# A nanobody against an MmcQ/YjbR family protein

An isoleucine juts from a helix of the target, an MmcQ/YjbR family DNA-binding protein from Phenylobacterium sp., offering a hydrophobic knob among mostly polar neighbours. Our binder is a nanobody modelled over this helix and a second one nearby. Every structure and binding outcome here comes from computation, and none from measurement.

Target sequence: MTSPPPAAVPQASALRAAIQAMPGAGGSPLALPSARGVTLWKVMGRMFAIQTDAPKNQSVILKCDPHLAEILKQQYAGVGHRSHLDRRFWISVTLDADVPLAETQRLVAHSYDLVRAGLTRKQKAELEALAT

Starting nanobody: QVQLQESGGGLVQAGGSLRLSCAASGRDFRIYIMGWFRQAPGKEREFVAAIKWDSGSTYDADSVKGRFAISRDNAKNTVYLQMNSLKPEDTAVYYCAAVVSLSSSSSRTLRIYWGQGTQVTVSS

Predicted complex (target, then binder):
């Protein structure tokens, strides 16, 4: 019927841009040779995303409400658990697959919000000041 | 803020049917997914069924496949669970869940809201 849309913008770069706009969010590369292409995204020292941008592995690990995670795993082949983190609270999302960019961006924001909710009152106040 | 109100629970004989309803109300939200979870005494809350709001795609737990059917009415912000061929093992409190984005904030934020629950009791 209708032609498929052109190839989507690579999700890895779109996610970096979205994360860099989040108050207090920052990333650092994992400096291990076996972990080339891995970025740890943190807010106030707390990890909320682990992004792998390597040949044949474009993915992000995110904190997620455990019930939402269960729903997403039913909905998407690209959502699973491929990490050492607690499988109840962390999901792995394969990028540029069956999860649309907009939904992946919402999941990144969701992870950031969950981690932010666990910060101290002082840390939360510092972040509010940054968001203006 | 979103409120969820379940209805339709009750006592039913094994083999019987019930239809649960859940209406979402509030302001400044957009539904992404609605669904049902259940919790029997002493057990963890478990997934039953979900429906993606825009597409109408449905997802069912193996334990209820072929017996339960989830549906929605977009205009009423309401999700339904038709439960057929009920078994005593289906006895639980059934919770409506809504995954929403808050339209007054960035559309990147997802929240999950829960209803108060409705009791379903299936007797032998």
């Amino acid at each position: 019927m209708t032609s498929p849309p052109p190839a989507a913008v690579p999700q890895a770069s779109a996610l970096r841009a979205a994360i860099q706009a989040m108050p207090g969010a920052g990333g650092s590369p994992l400096a291990l040779p076996s972990a080339r292409g891995v970025t740890l995204w943190k807010v106030m020292g707390r990890m909320f995303a682990i992004q792998t941008d390597a040949p044949k592995n474009q993915s992000v690990i995110l904190k997620c409400d455990p019930h939402l995670a269960e729903i997403l795993k039913q909905q998407y082949a690209g959502v699973g658990h491929r990490s050492h983190l607690d499988r109840r609270f962390w999901i792995s999302v394969t990028l540029d697959a069956d999860v649309p960019l907009a939904e992946t961006q919402r999941l990144v924001a969701h992870s950031y919000d969950l981690v932010r909710a666990g910060l101290t009152r002082k840390q939360k106040a510092e972040l509010e000041a940054l968001a203006t | 803020q979103v409120q969820l109100q379940e209805s339709g629970g009750g006592l039913v004989q094994a083999g019987g049917s019930l239809r649960l309803s859940c209406a979402a109300s509030g302001r400044d939200f957009r539904i992404y997914i609605m669904g049902w979870f259940r919790q029997a005494p002493g057990k963890e809350r478990e997934f039953v069924a979900a429906i993606k709001w825009d597409s109408g795609s449905t997802y069912d737990a193996d334990s209820v496949k072929g017996r339960f059917a989830i549906s929605r009415d977009n205009a009423k912000n309401t999700v339904y669970l038709q439960m057929n061929s009920l078994k005593p093992e289906d006895t639980a409190v059934y919770y409506c869940a809504a995954v929403v984005s808050l339209s007054s904030s960035s559309s990147r934020t997802l929240r999950i809201y829960w209803g108060q629950g409705t009791q379903v009791t299936v007797s032998s």

Numbering runs sequentially along each chain, with no antibody scheme. The knob is target Ile71, surrounded by binder Ile33, Phe37, Phe47 and Ala50. On the other helix, binder Tyr32 and Lys52 meet target Glu103, while CDR3 reaches target Arg106, His110 and Asp113. All mutations are in the binder, and each mutant is compared with the parent sequence, the best design up to that point.

## Tyr32Leu + Ala50Trp

Relative to the parent sequence, Tyr32Leu + Ala50Trp makes a far poorer predicted binder. In CDR1, leucine cannot supply Tyr32's hydrogen bond to target Glu103. In CDR2, tryptophan puts a bulky ring where Ala50's methyl meets target Ile71. The mutant has no reliable placement, and either change could be responsible.

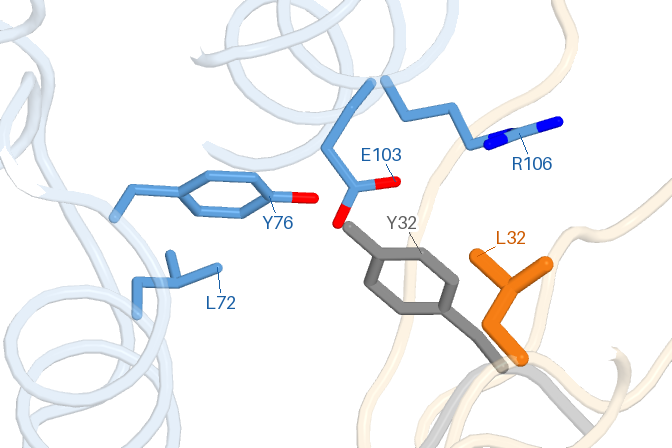
Tyr32Leu near target Glu103 and Arg106, with the old side chain in gray, the new one in orange and target residues in blue. Each close-up shows one of several predicted models, with close polar atoms joined by dashes; some don't hold up in repeat predictions, and the text doesn't count them.

## Ile33Val + Ala50Trp

Predicted binding worsens with Ile33Val + Ala50Trp, and again the docking is uncertain. Both original side chains rest on target Ile71. Shortening CDR1's Ile33 by a carbon evidently does not accommodate the tryptophan. Since Tyr32 is intact this time, suspicion falls on crowding at position 50.

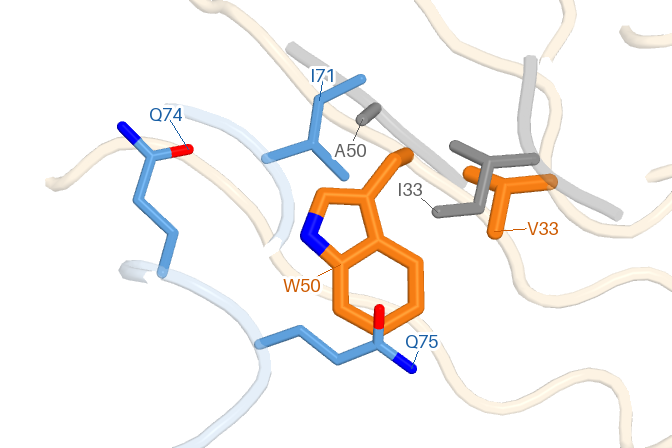
Ile33Val + Ala50Trp beside target Ile71, Gln74 and Gln75.

## Val99Leu + Leu110Tyr

Once Val99Leu + Leu110Tyr is made in CDR3, the binder is expected to grip more loosely than the parent sequence. Leu99 keeps valine's contact with target Leu68. Tyr110 retains leucine's contacts with target Arg106 and His110, spreads onto Leu68 and Leu107, and hydrogen-bonds to Glu103. Binder Tyr32 meanwhile loses Glu103, so the new ring may simply displace an existing partner, although Leu99 could also carry a cost.

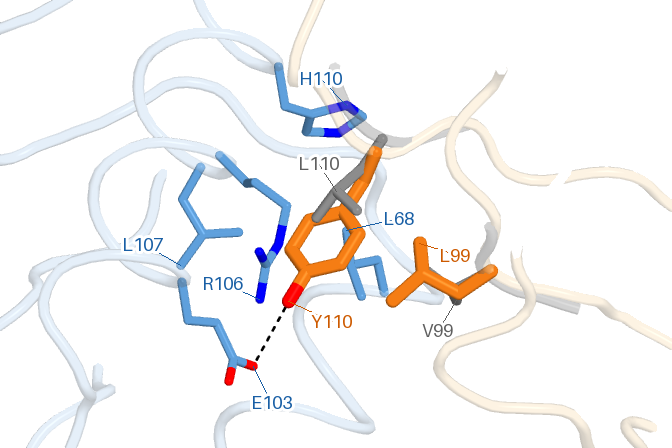
Val99Leu + Leu110Tyr with target Leu68, Glu103, Arg106, Leu107 and His110.

## Thr109Val

Given Thr109Val, we would expect essentially unaltered binding. Swapping this CDR3 hydroxyl for a methyl removes the hydrogen bond to target Asp113 while preserving the packing against it. The bond seems to be worth little, perhaps because water serves the carboxylate just as well.

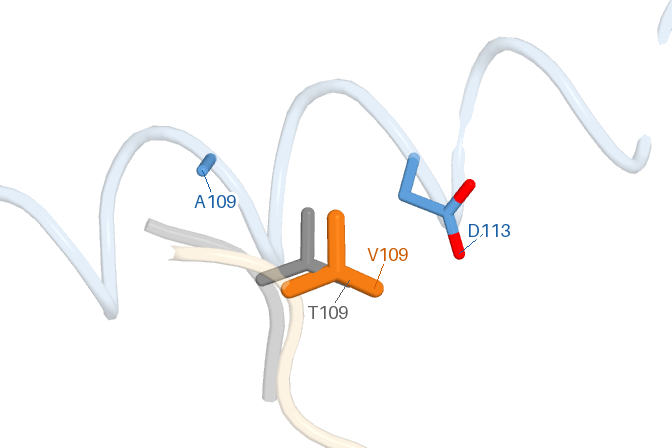
Thr109Val next to target Ala109 and Asp113.

## Ile33Leu + Arg108Gly

Ile33Leu + Arg108Gly gives a predicted binder equivalent to the parent sequence. Leucine lies against target Ile71 as isoleucine does. In CDR3, Arg108 only grazes target Gln105, Arg106 and Ala109, and glycine just brushes Arg106. Neither the branching at 33 nor the long side chain at 108 looks essential.

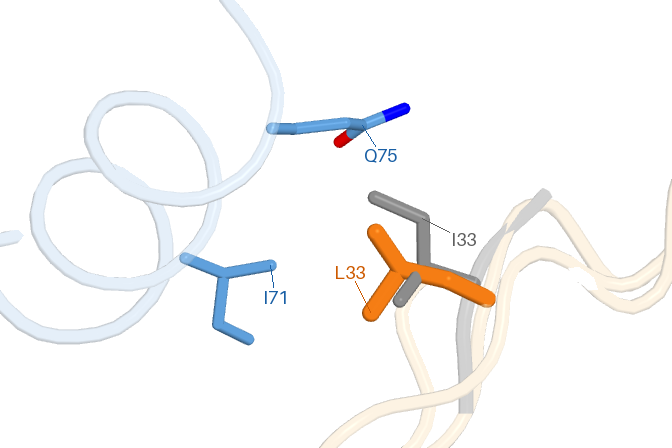
Ile33Leu beside target Ile71 and Gln75.

## Ala50His + Arg108Tyr

Modelled binding worsens sharply with Ala50His + Arg108Tyr, and no dependable complex emerges. The parent's Arg108 is peripheral, whereas Ala50 sits directly against target Ile71. A polar ring forced against that knob is the likelier problem, though the tyrosine cannot be cleared.

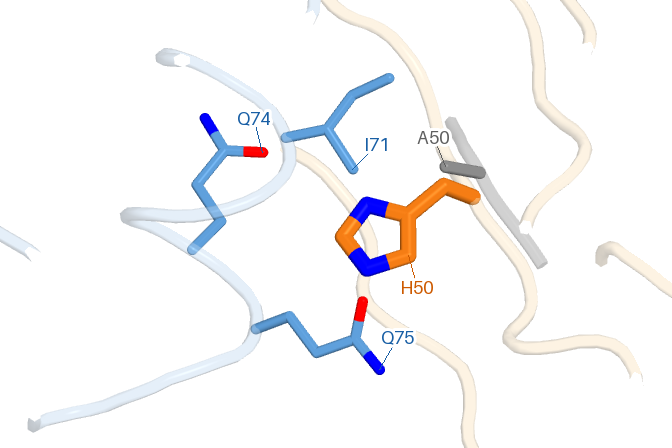
Ala50His near target Ile71, Gln74 and Gln75.

## Arg108Thr + Ile112Tyr

With Arg108Thr + Ile112Tyr, the predicted grip is far looser than the parent's. Ile112, late in CDR3, normally lies against target Asp65, in the loop before the Ile71 helix. Tyrosine may be too long for this corner, but without a trustworthy pose we cannot separate its effect from the threonine's.

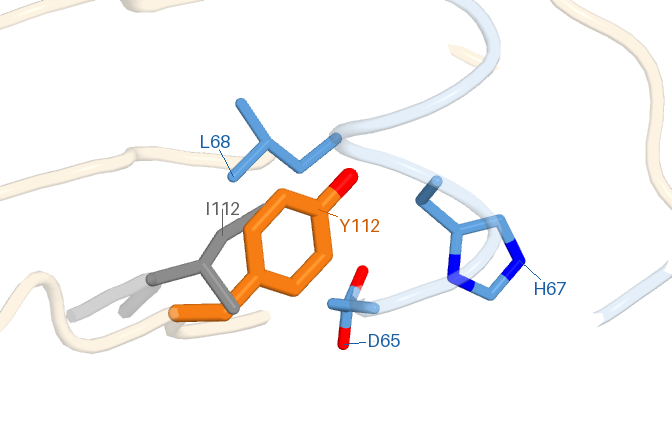
Ile112Tyr with target Asp65, His67 and Leu68.

## Lys52Asn + Ile112Tyr

Given Lys52Asn + Ile112Tyr, expected binding is greatly diminished, and the placement is again unsettled. Asparagine in CDR2 lacks the charge for Lys52's salt bridge to target Glu103. Still, Tyr112 now appears in two poor mutants with different partners, which strengthens the case against a ring beside target Asp65.

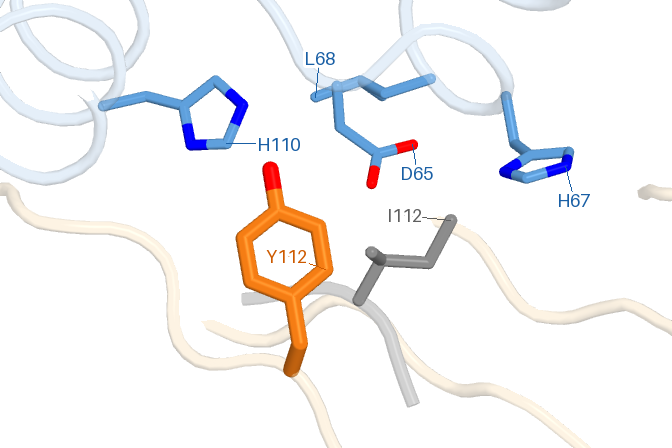
Ile112Tyr among target Asp65, His67, Leu68 and His110.

## Tyr59Arg

Tyr59Arg leaves the nanobody on a par with the parent sequence in predicted binding. This CDR2 position keeps its packing on target Gln74 and Gln75, and arginine adds a hydrogen bond to the Gln74 backbone. Binder Thr109 gains a bond to the backbone of target His110, but binder Tyr32 and Lys52 both release target Glu103. The gains and losses may cancel.

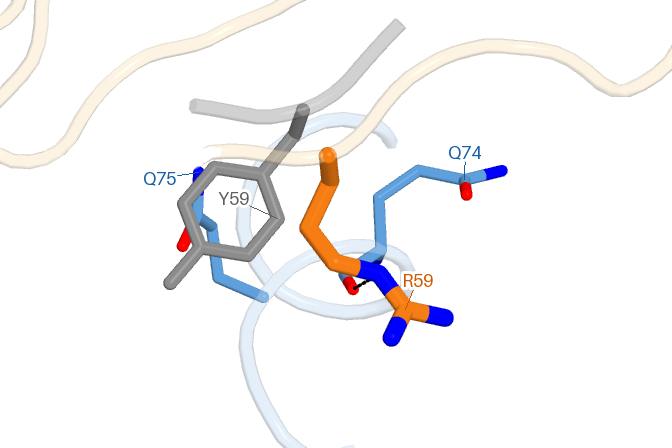
Tyr59Arg against target Gln74 and Gln75.

## Tyr32Val + Ala50Leu

Computed binding falls steeply with Tyr32Val + Ala50Leu, which yields no convincing pose. Valine cannot reproduce Tyr32's bond to target Glu103, and leucine adds bulk against target Ile71. Every enlargement of Ala50 so far accompanies a loss, even this aliphatic one. That suggests a shortage of room, although a second mutation is always present.

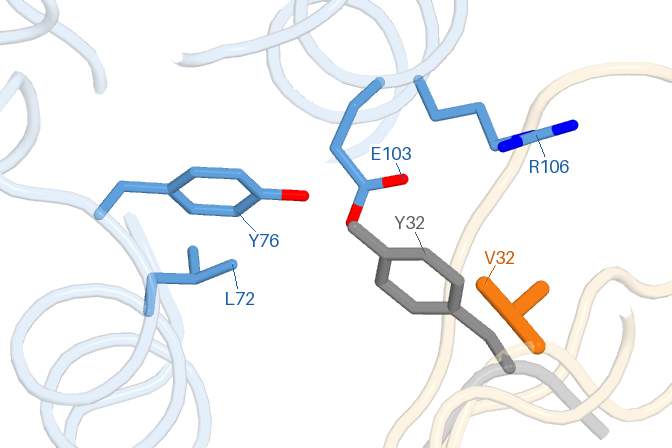
Tyr32Val near target Leu72, Tyr76, Glu103 and Arg106.

## Ile33Tyr + Leu110Thr

Once Ile33Tyr + Leu110Thr is made, the binder should grip about as tightly as the parent sequence, by prediction. Tyr33 extends beyond target Ile71 to Leu72 and hydrogen-bonds to Gln75. Thr110 keeps the backbone bond to target His110 but trades packing on Arg106 for packing on His110, and binder Thr109 loses its bond to target Asp113. Position 33 has room for a ring, with no net benefit in this pairing.

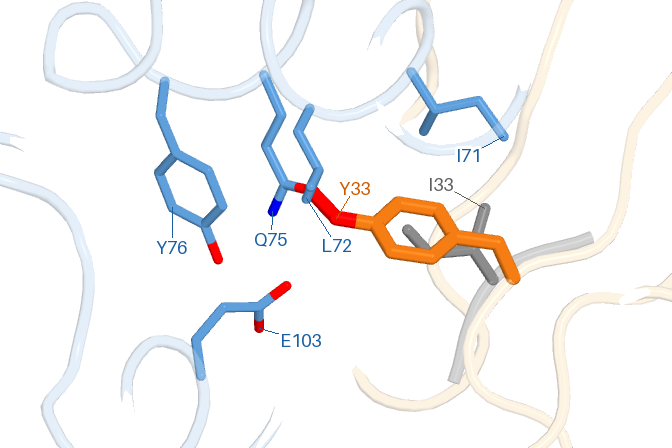
Ile33Tyr with target Ile71, Leu72 and Gln75.

## Tyr59His

For Tyr59His, expected binding is about unchanged. Like arginine, histidine preserves tyrosine's packing on target Gln74 and Gln75 and bonds to the Gln74 backbone. Binder Tyr32 shifts from target Glu103 to Arg106, and binder Lys52 from Glu103 to Gln75. The Glu103 contacts again look exchangeable.

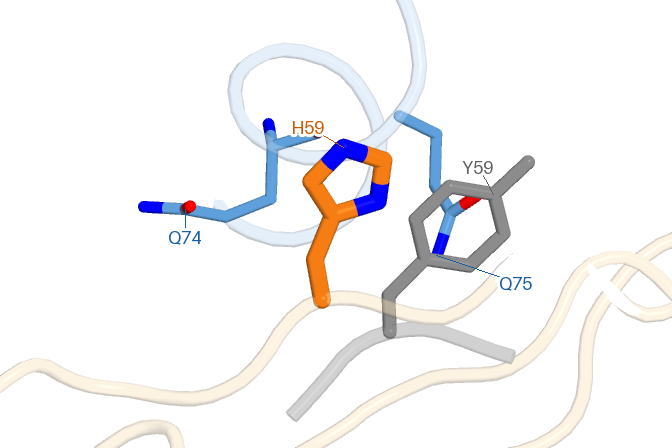
Tyr59His against target Gln74 and Gln75.

## Ser101Thr + Ser107Thr

Relative to the parent sequence, Ser101Thr + Ser107Thr makes a better predicted binder. Neither CDR3 serine has a persistent target contact. Afterwards, Thr101 merely skims target Arg106 and Thr107 still has no steady partner, so contacts do not explain the gain. Beta-branching might restrict the loop usefully. Both threonines enter the parent sequence.

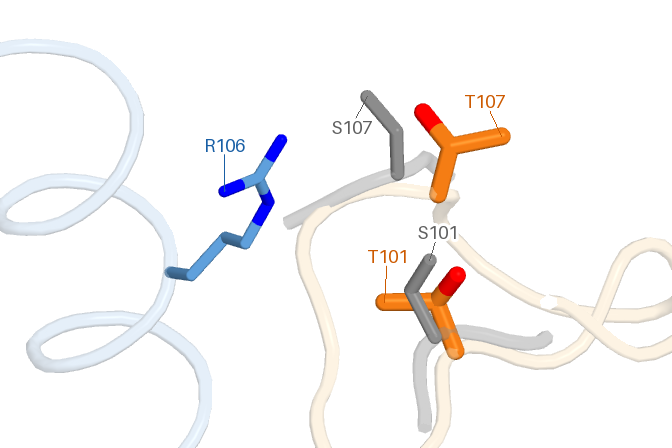
Ser101Thr + Ser107Thr, shown with target Arg106.

## Thr109Ala

Predicted binding improves with Thr109Ala. The binder gives up this threonine's bond and packing with target Asp113, and its new methyl settles against the target's own Ala109. Binder Leu110 gains target Leu107, binder Tyr32 moves to target Arg106, and both Tyr32 and Lys52 leave Glu103. Valine here was neutral in the earlier background, so smaller size probably matters more than losing the hydroxyl, letting the loop sit closer to the helix. The alanine is kept.

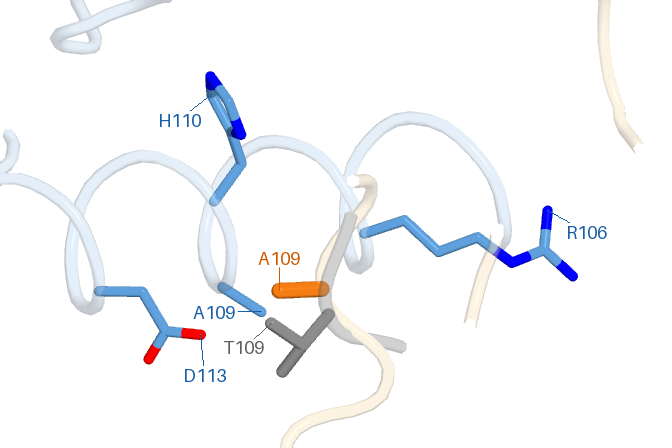
Thr109Ala with target Arg106, Ala109, His110 and Asp113.

## Ile33Ala + Arg108Gly

With Ile33Ala + Arg108Gly, the modelled grip is tighter than the parent's. Ala33 retains only a light touch on target Ile71 and Gln75, and Gly108, like the arginine, skims target Arg106 and Ala109. Binder Leu110 gains a main-chain hydrogen bond with target Arg106, and binder Ile112 reaches target Leu68. Binder Tyr32 loses its bond to Arg106, and binder Arg111 its salt bridge to target Asp113.

Less bulk may let the nanobody seat better. Arg108Gly was neutral alongside Ile33Leu, but the background has changed, so neither mutation earns sole credit. Both carry forward.

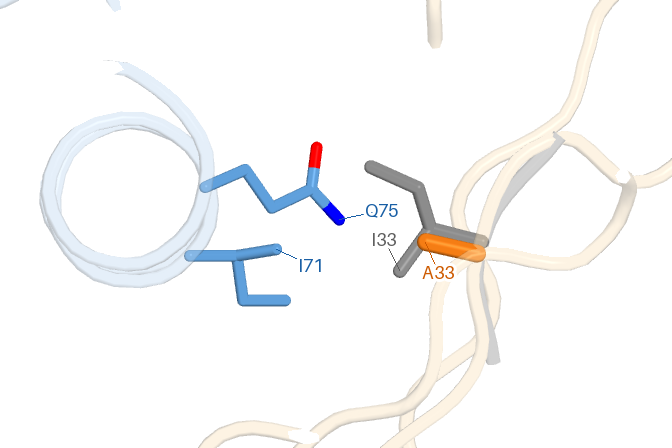
Ile33Ala beside target Ile71 and Gln75.

## Tyr59Thr + Gly108Glu

Given Tyr59Thr + Gly108Glu, we would expect much the same binding as for the parent sequence. The shorter Thr59 holds target Gln74 but not Gln75. Glu108 rests against target Arg106, a sensible charge match, though no salt bridge appears. Binder Tyr32 regains its bond to Arg106, but binder Arg30 brings a like charge nearby and binder Lys52 loses a bond to target Tyr76. These effects plausibly balance, and the parent stays.

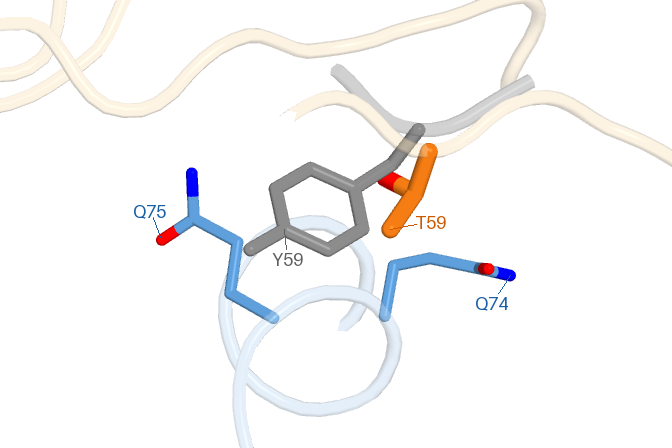
Tyr59Thr next to target Gln74 and Gln75.

## What this target wants

The best design carries Ile33Ala + Ser101Thr + Ser107Thr + Arg108Gly + Thr109Ala. It is predicted to bind far better than the starting nanobody, with a confidently modelled interface.

Final nanobody: QVQLQESGGGLVQAGGSLRLSCAASGRDFRIYAMGWFRQAPGKEREFVAAIKWDSGSTYDADSVKGRFAISRDNAKNTVYLQMNSLKPEDTAVYYCAAVVTLSSSSTGALRIYWGQGTQVTVSS

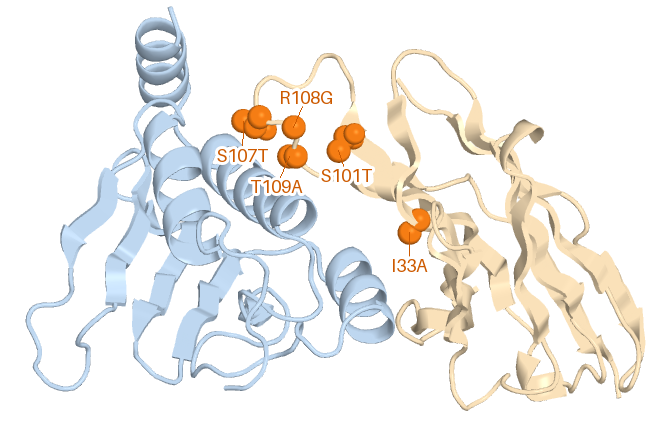
The final complex, with the target in pale blue, the binder in pale orange and side chains that differ from the start as orange spheres.

The favored design covers the target's Ile71 helix with largely hydrophobic side chains. Framework Phe37 and Phe47 meet Ile71, and Phe37, Arg45 and Trp114 surround target His67, though none of these framework positions was varied. Binder Val99 and Ile112 supply aliphatic contacts to target Leu68.

On the other helix, the predictions favor a CDR3 of mostly small residues. Binder Leu110 lies on target Arg106 and Leu107 and uses its backbone to bond with Arg106 and His110. Binder Ala109 fits against target Ala109 and His110, and binder Tyr32 and Thr101 contact target Arg106. In this final model, binder Thr107 reaches target Tyr112 and bonds to Asp113.

Binder position 59 tolerates varied side chains over target Gln74, and position 33 accepts several sizes, with alanine in the best combination. The starting polar contacts with target Glu103 appear dispensable. The predictions argue against enlarging binder Ala50, placing tyrosine at binder position 112, or combining Leu99 with Tyr110, although each warning rests on paired mutations. Overall, they favor small side chains that appear to let the nanobody sit close over large ones that reach for extra contacts.